How can a small helical protein cover exposed hydrophobic side chains while also satisfying the carboxylates beside them? That is the problem posed by this largely helical site on the transport protein particle 20 kDa subunit of Schizosaccharomyces pombe. Nonpolar groups gain from leaving water, whereas charged groups need a partner in exchange.

Target sequence: MTAYAAIIGTKDNPVYELEMGPINEKLDRSLNSHLNQFIVHSSLDIVDQLQWTSNAFYMKTIDQFHEMYISAYVTPSNMRFMLLHQNQSADNIKLFFQELHELYIKTLMSPFYQPNQPIRSQAFDLKVRSIARRYL

Starting minibinder, 67 residues: ERQVIRDLREAIRKFKAGEMTAREFSKEIVRRILAEVDDDMTAEEDEEILRLFLEAQELLREARANQ

Every verdict on binding is a prediction from a modelled interface: structures and outcomes are computed, not measured. Replacements are always in the binder, and each design is compared with its parent, the best design so far.

## Design 1: R23K

Does R23K favour binding or disfavour it?

Prediction: It disfavours it. On the binder's helix 2, R23 forms a salt bridge with target D63. Lysine keeps the charge but only grazes target I46 and D63, and binder K27 loses its hydrogen bond to the backbone of target Q64. Charge alone seems insufficient, perhaps because lysine reaches D63 less well.

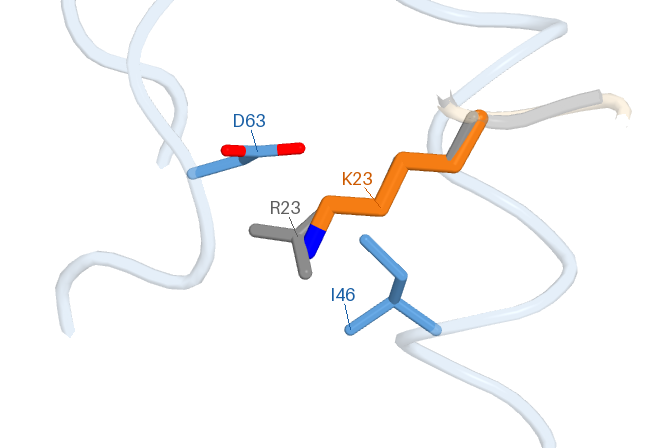
R23K beside target I46 and D63, with the old side chain gray, the new one orange and target residues blue. These views use one predicted model apiece and draw its polar contacts as dashes; a bond that most other predictions lack is treated as absent in the text.

## Design 2: L60F

Would L60F make the binder better?

Prediction: Probably not; it looks far worse. L60, on helix 3, rests against target F38. Phenylalanine reaches target Q37 and H41 too, but the binder shifts, and its R23 and K27 lose their salt bridges to target D63. The ring may be too bulky for the original placement.

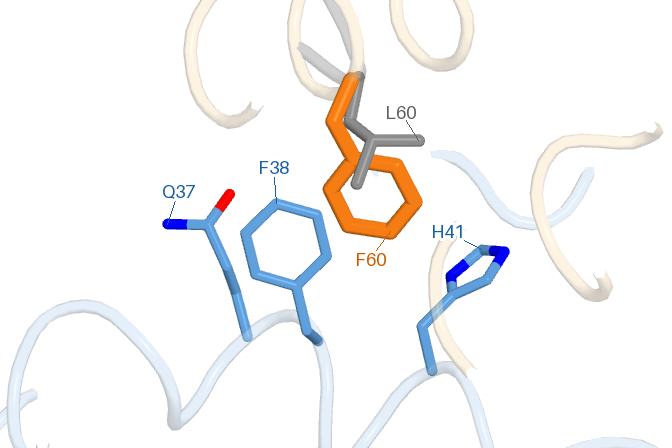
L60F with target Q37, F38 and H41, the old binder laid onto the new pose.

## Design 3: V30W

Could you tell me whether V30W improves affinity for the target?

Prediction: No, modelled affinity drops steeply. V30, on helix 2, nestles among target F38, I39 and F65. With tryptophan the binder cannot be placed reliably, so there are no new contacts to interpret. Crowding is a plausible cause.

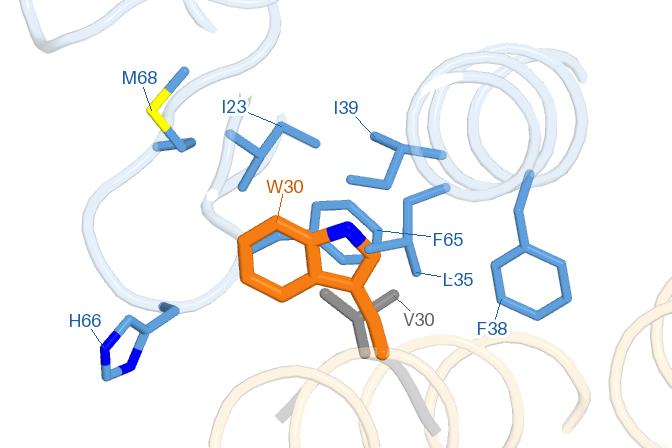
V30W with target residues including L35, F38, I39 and F65.

## Design 4: R23Y/L34M

What does R23Y/L34M do to the interaction with the target?

Prediction: It is expected to loosen it. Y23 exchanges the salt bridge to target D63 for a hydrogen bond and lies against target I46. Further along helix 2, M34 keeps leucine's contacts with target I23 and H66, adding target L35 and a backbone hydrogen bond to target N24. Binder I33 loses target L31. These contacts do not clearly explain the decline.

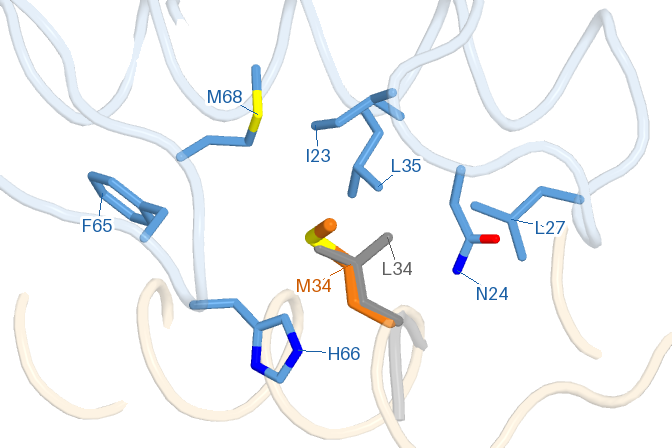
The L34M replacement with target residues including I23, N24, L35 and H66.

## Design 5: L34M

Does L34M alone favour binding or disfavour it?

Prediction: Neither, it seems. The flexible methionine adds target N24 and L35 to leucine's contacts, while binder I33 loses target L31 and L35, so gain and loss may cancel. This suggests that the decline in design 4 involves Y23, alone or in combination.

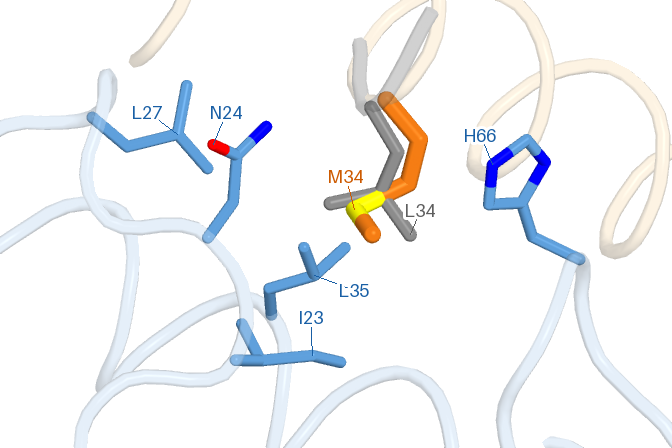
L34M with target I23, N24, L27, L35 and H66.

## Design 6: M41T

Would M41T make the binder better?

Prediction: Probably not; it looks unchanged. Position 41 lies in a binder loop, where neither methionine nor threonine consistently meets the target. Binder I33 slips off target L27 and L31 at no evident cost.

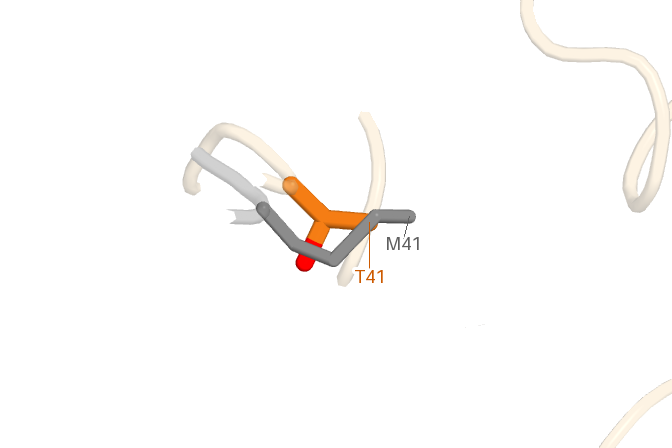
M41T, with no target residue near enough to draw.

## Design 7: I33G/F53V

May I ask whether I33G/F53V improves affinity?

Prediction: No, computed affinity drops. I33, on helix 2, covers target L27, L31 and L35, which glycine has no side chain to do. On helix 3, V53 retains target L31 and L35 but gives up phenylalanine's contacts with target H34 and F38. Less hydrophobic burial is the likely cause, though the replacements cannot be judged separately.

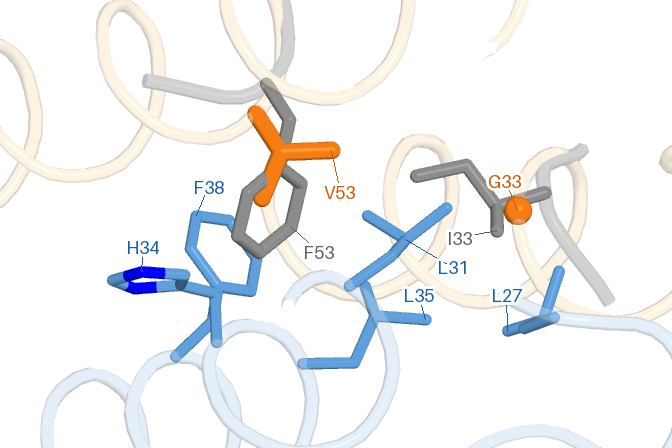
I33G/F53V with target L27, L31, H34, L35 and F38.

## Design 8: R31Y/F53M

What does R31Y/F53M do to the interaction?

Prediction: It tightens the modelled interaction. M53 meets target L31, H34, L35 and F38, just as phenylalanine does, while binder L50 gains target L31 and binder A56 gains target F38. A pliable side chain may let helix 3 settle closer. On helix 2, Y31 brushes target H66, where arginine has no lasting contact. Neither replacement is tested alone, and both pass into the new parent.

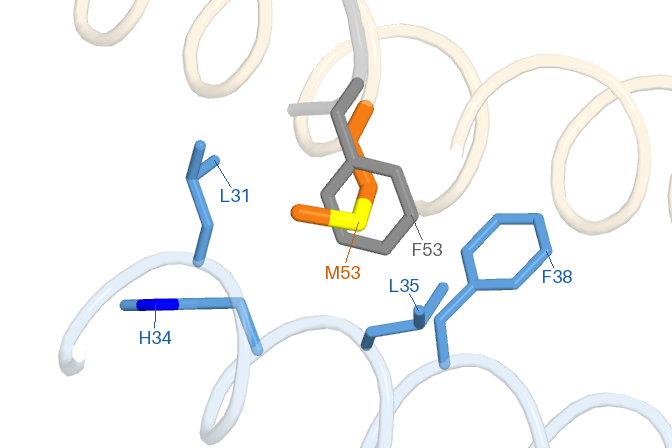
The F53M replacement with target L31, H34, L35 and F38.

## Design 9: S26N/K27Y

Does S26N/K27Y favour binding or disfavour it?

Prediction: It strongly disfavours it. On helix 2, residue 26 moves from target F38 to target S42. Y27 still touches target F65 and hydrogen-bonds to target D63, but lacks lysine's salt bridge and its bond to the target Q64 backbone. Binder R64 also loses its bridges to target D12 and D48, so weakened charge pairing probably contributes.

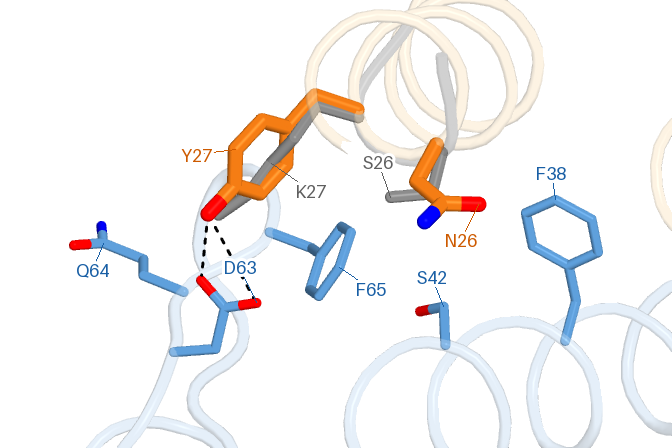
S26N/K27Y with target F38, S42, D63, Q64 and F65.

## Design 10: R23Y

Would R23Y make this parent better?

Prediction: Probably not; it looks unchanged. Tyrosine's hydrogen bond to target D63 and its packing against target I46 may repay the lost salt bridge. In this parent, position 23 apparently needs no charge. Arginine stays.

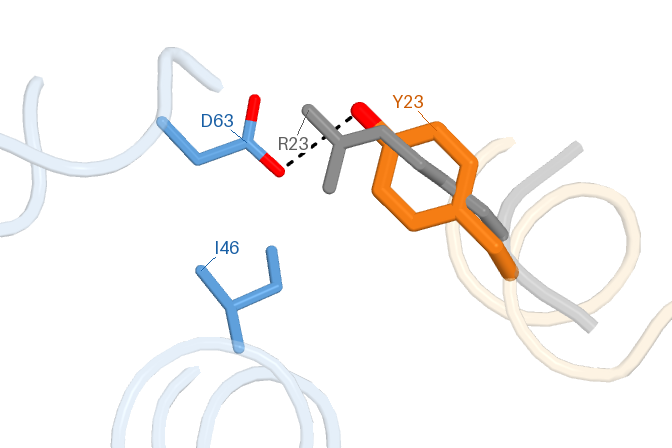
R23Y with target I46 and D63.

## Design 11: V30W/D38Y

Would you kindly tell me whether V30W/D38Y improves affinity?

Prediction: No, expected affinity falls sharply. W30 reaches target H66 and M68 but abandons valine's contact with target F38. Nearby, binder L34 loses target H66 and the backbone hydrogen bond to target N24 that it has in this parent. Binder loop residue 38 only skims target K26 either way. Given design 3, the oversized indole is the likelier cause.

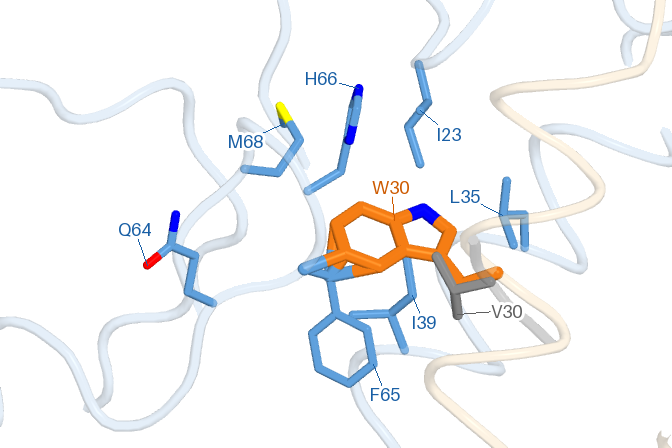
The V30W replacement with target residues including L35, I39, F65, H66 and M68.

## Design 12: I33V/A56L/Q57W

How does I33V/A56L/Q57W affect the interaction?

Prediction: It should loosen it greatly. V33 keeps target L27 but trades target L35 for L31. On helix 3, L56 hardly meets target F38, against which alanine fits, while W57 extends glutamine's F38 contact to target Q37 and H41. Binder V30 loses target L35. Enlarging adjacent residues may disturb the fit, but no single replacement can be blamed.

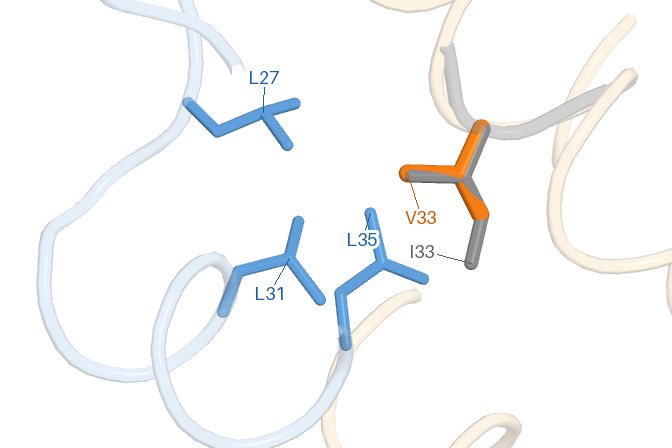
The I33V replacement with target L27, L31 and L35.

## Design 13: S26W/V37W/M53T

Does S26W/V37W/M53T favour binding or disfavour it?

Prediction: It disfavours it heavily. W26 spreads beyond target F38 to I39, S42, F65 and I70, and loop residue W37 beyond target L27 to K26 and L31. Yet T53 keeps only target F38, leaving L31, H34 and L35, and binder K27 loses target F65. The added bulk seems a poor substitute for the packing lost.

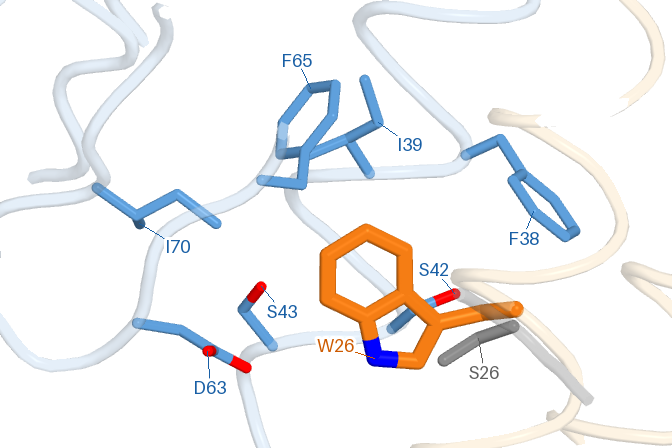
The S26W replacement with target residues including F38, I39, S42, F65 and I70.

## Design 14: L34M

Would L34M make the present parent better?

Prediction: Probably, yes. Like leucine here, methionine lies against target I23, L35 and H66 and has a backbone hydrogen bond to target N24, though it drops the packing against N24. The contacts do not explain the gain. Since the same replacement is neutral in design 5, its value appears to depend on R31Y/F53M. This design becomes the parent.

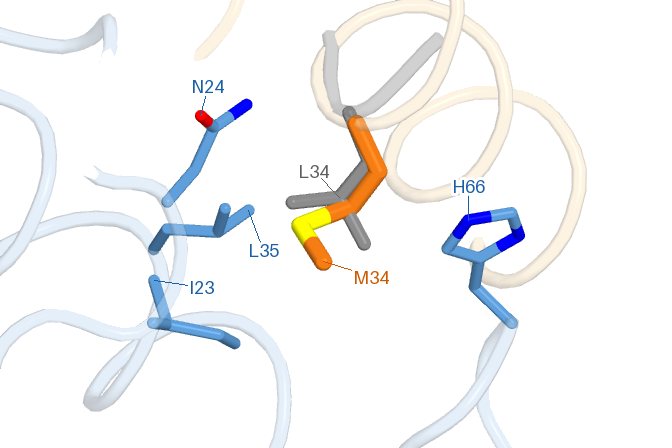
L34M with target I23, N24, L35 and H66.

## Design 15: I49Y/Q57T/Q67R

Could you say whether I49Y/Q57T/Q67R improves affinity?

Prediction: No, modelled affinity dips slightly. On helix 3, Y49 adds target L27 to isoleucine's contact with target L31, and T57 leaves target F38 for H41. At the binder's end, R67 turns a hydrogen bond with target D45 into a salt bridge. Binder V30, Y31 and I33 lose target L35, H66 and L27 respectively, which may just outweigh the gains.

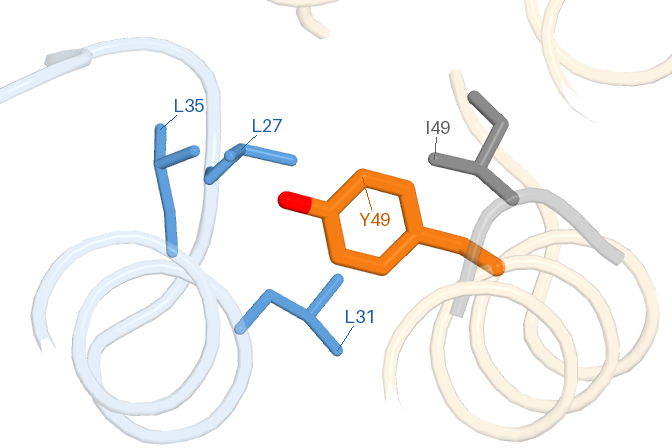
The I49Y replacement with target L27, L31 and L35.

## Design 16: A35E

What does A35E do to the interaction?

Prediction: Nothing notable; the computed interaction holds. A35, on helix 2, has no regular partner, whereas glutamate touches and hydrogen-bonds to target H66. Such a bond may do little more than replace bonds to water. The parent is unchanged.

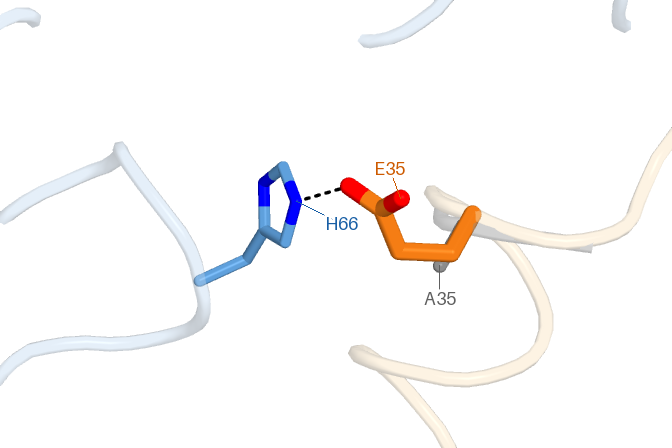
A35E with target H66.

## Design 17: Y31R/A35E/Q57F

Does Y31R/A35E/Q57F favour binding or disfavour it?

Prediction: It favours it slightly. Restoring R31 removes a contact with target H66, and E35 supplies one. F57 covers target Q37, F38 and H41, where glutamine meets only F38. Binder L54 and R61 gain target H34 and H41 respectively, although M53 loses target F38. The ring plausibly suits these aromatic neighbours, but its share is not isolated. All three replacements are carried forward.

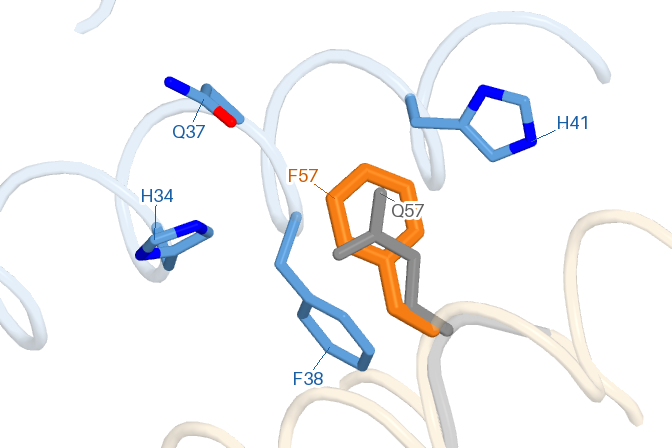
The Q57F replacement with target H34, Q37, F38 and H41.

## Design 18: R64I

Would R64I make the binder better?

Prediction: Probably not; it looks far worse. Late in helix 3, R64 forms salt bridges with target D12, D45 and D48. Isoleucine cannot pair with these acids and lies against target N13 and H41 instead. The binder shifts, and its R23 and K27 lose their bridges to target D63, suggesting that R64 anchors the whole arrangement.

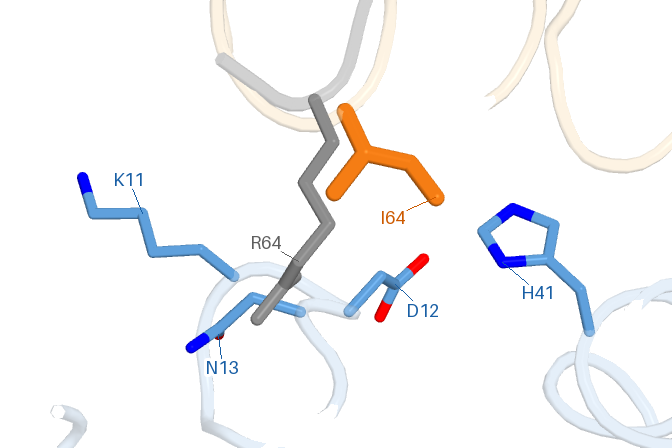
R64I with target K11, D12, N13 and H41, the old binder laid onto the new pose.

## Design 19: E47Q/F57H

Might you tell me whether E47Q/F57H improves affinity?

Prediction: No, expected affinity is steady. Residue 47, on helix 3, has no persistent target contact in either form. H57 preserves phenylalanine's contacts with target Q37, F38 and H41, so a more polar ring seems to serve equally well. The parent is retained.

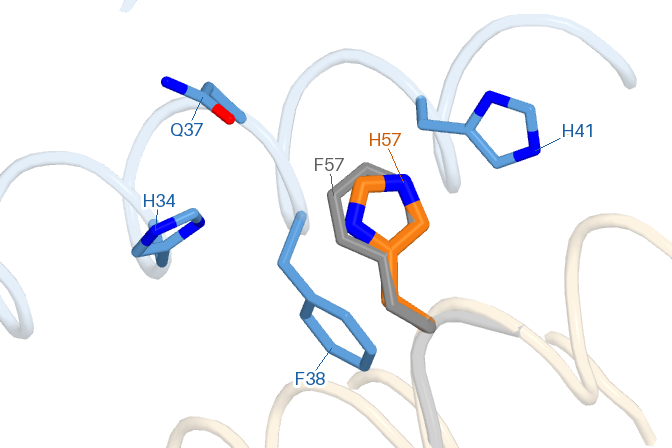
The F57H replacement with target H34, Q37, F38 and H41.

## What the target asks of a binder

The best overall is design 17, which differs from the start by L34M/A35E/F53M/Q57F and is predicted to bind far better.

Final sequence: ERQVIRDLREAIRKFKAGEMTAREFSKEIVRRIMEEVDDDMTAEEDEEILRLMLEAFELLREARANQ

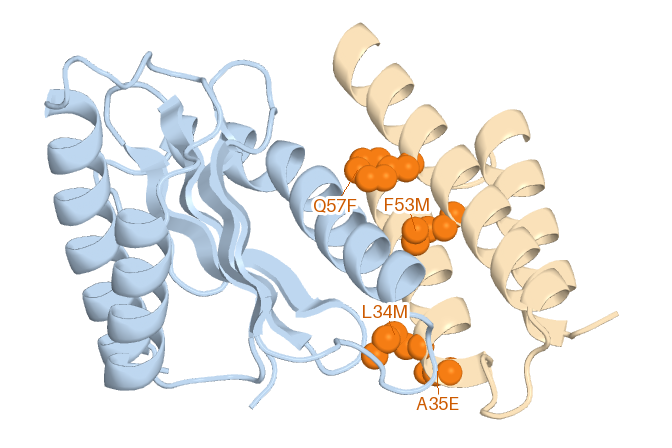
The whole final complex, with the target pale blue, the binder pale orange and side chains that differ from the start as orange spheres.

The predictions favour a closely fitted hydrophobic centre on binder helices 2 and 3. That means a compact V30 against target F38, I39 and F65, an aliphatic I33 against target L27 and L35, and leucine at 60 against target F38. Flexible methionines suit positions 53 and 34, near target H34 and I23 respectively, though the benefit at 34 depends on context. A modest ring, phenylalanine or histidine, suits 57.

Around that centre, they favour partners for the target's acids: binder R64 for target D12, D45 and D48, and binder K27 and R23 for target D63, with tyrosine at 23 tolerated in one setting. They disfavour lysine at 23, tryptophan at 30, phenylalanine at 60 and isoleucine at 64. On the weaker evidence of combined replacements, they also advise against enlarging S26 or A56 and against shortening residues 33 or 53.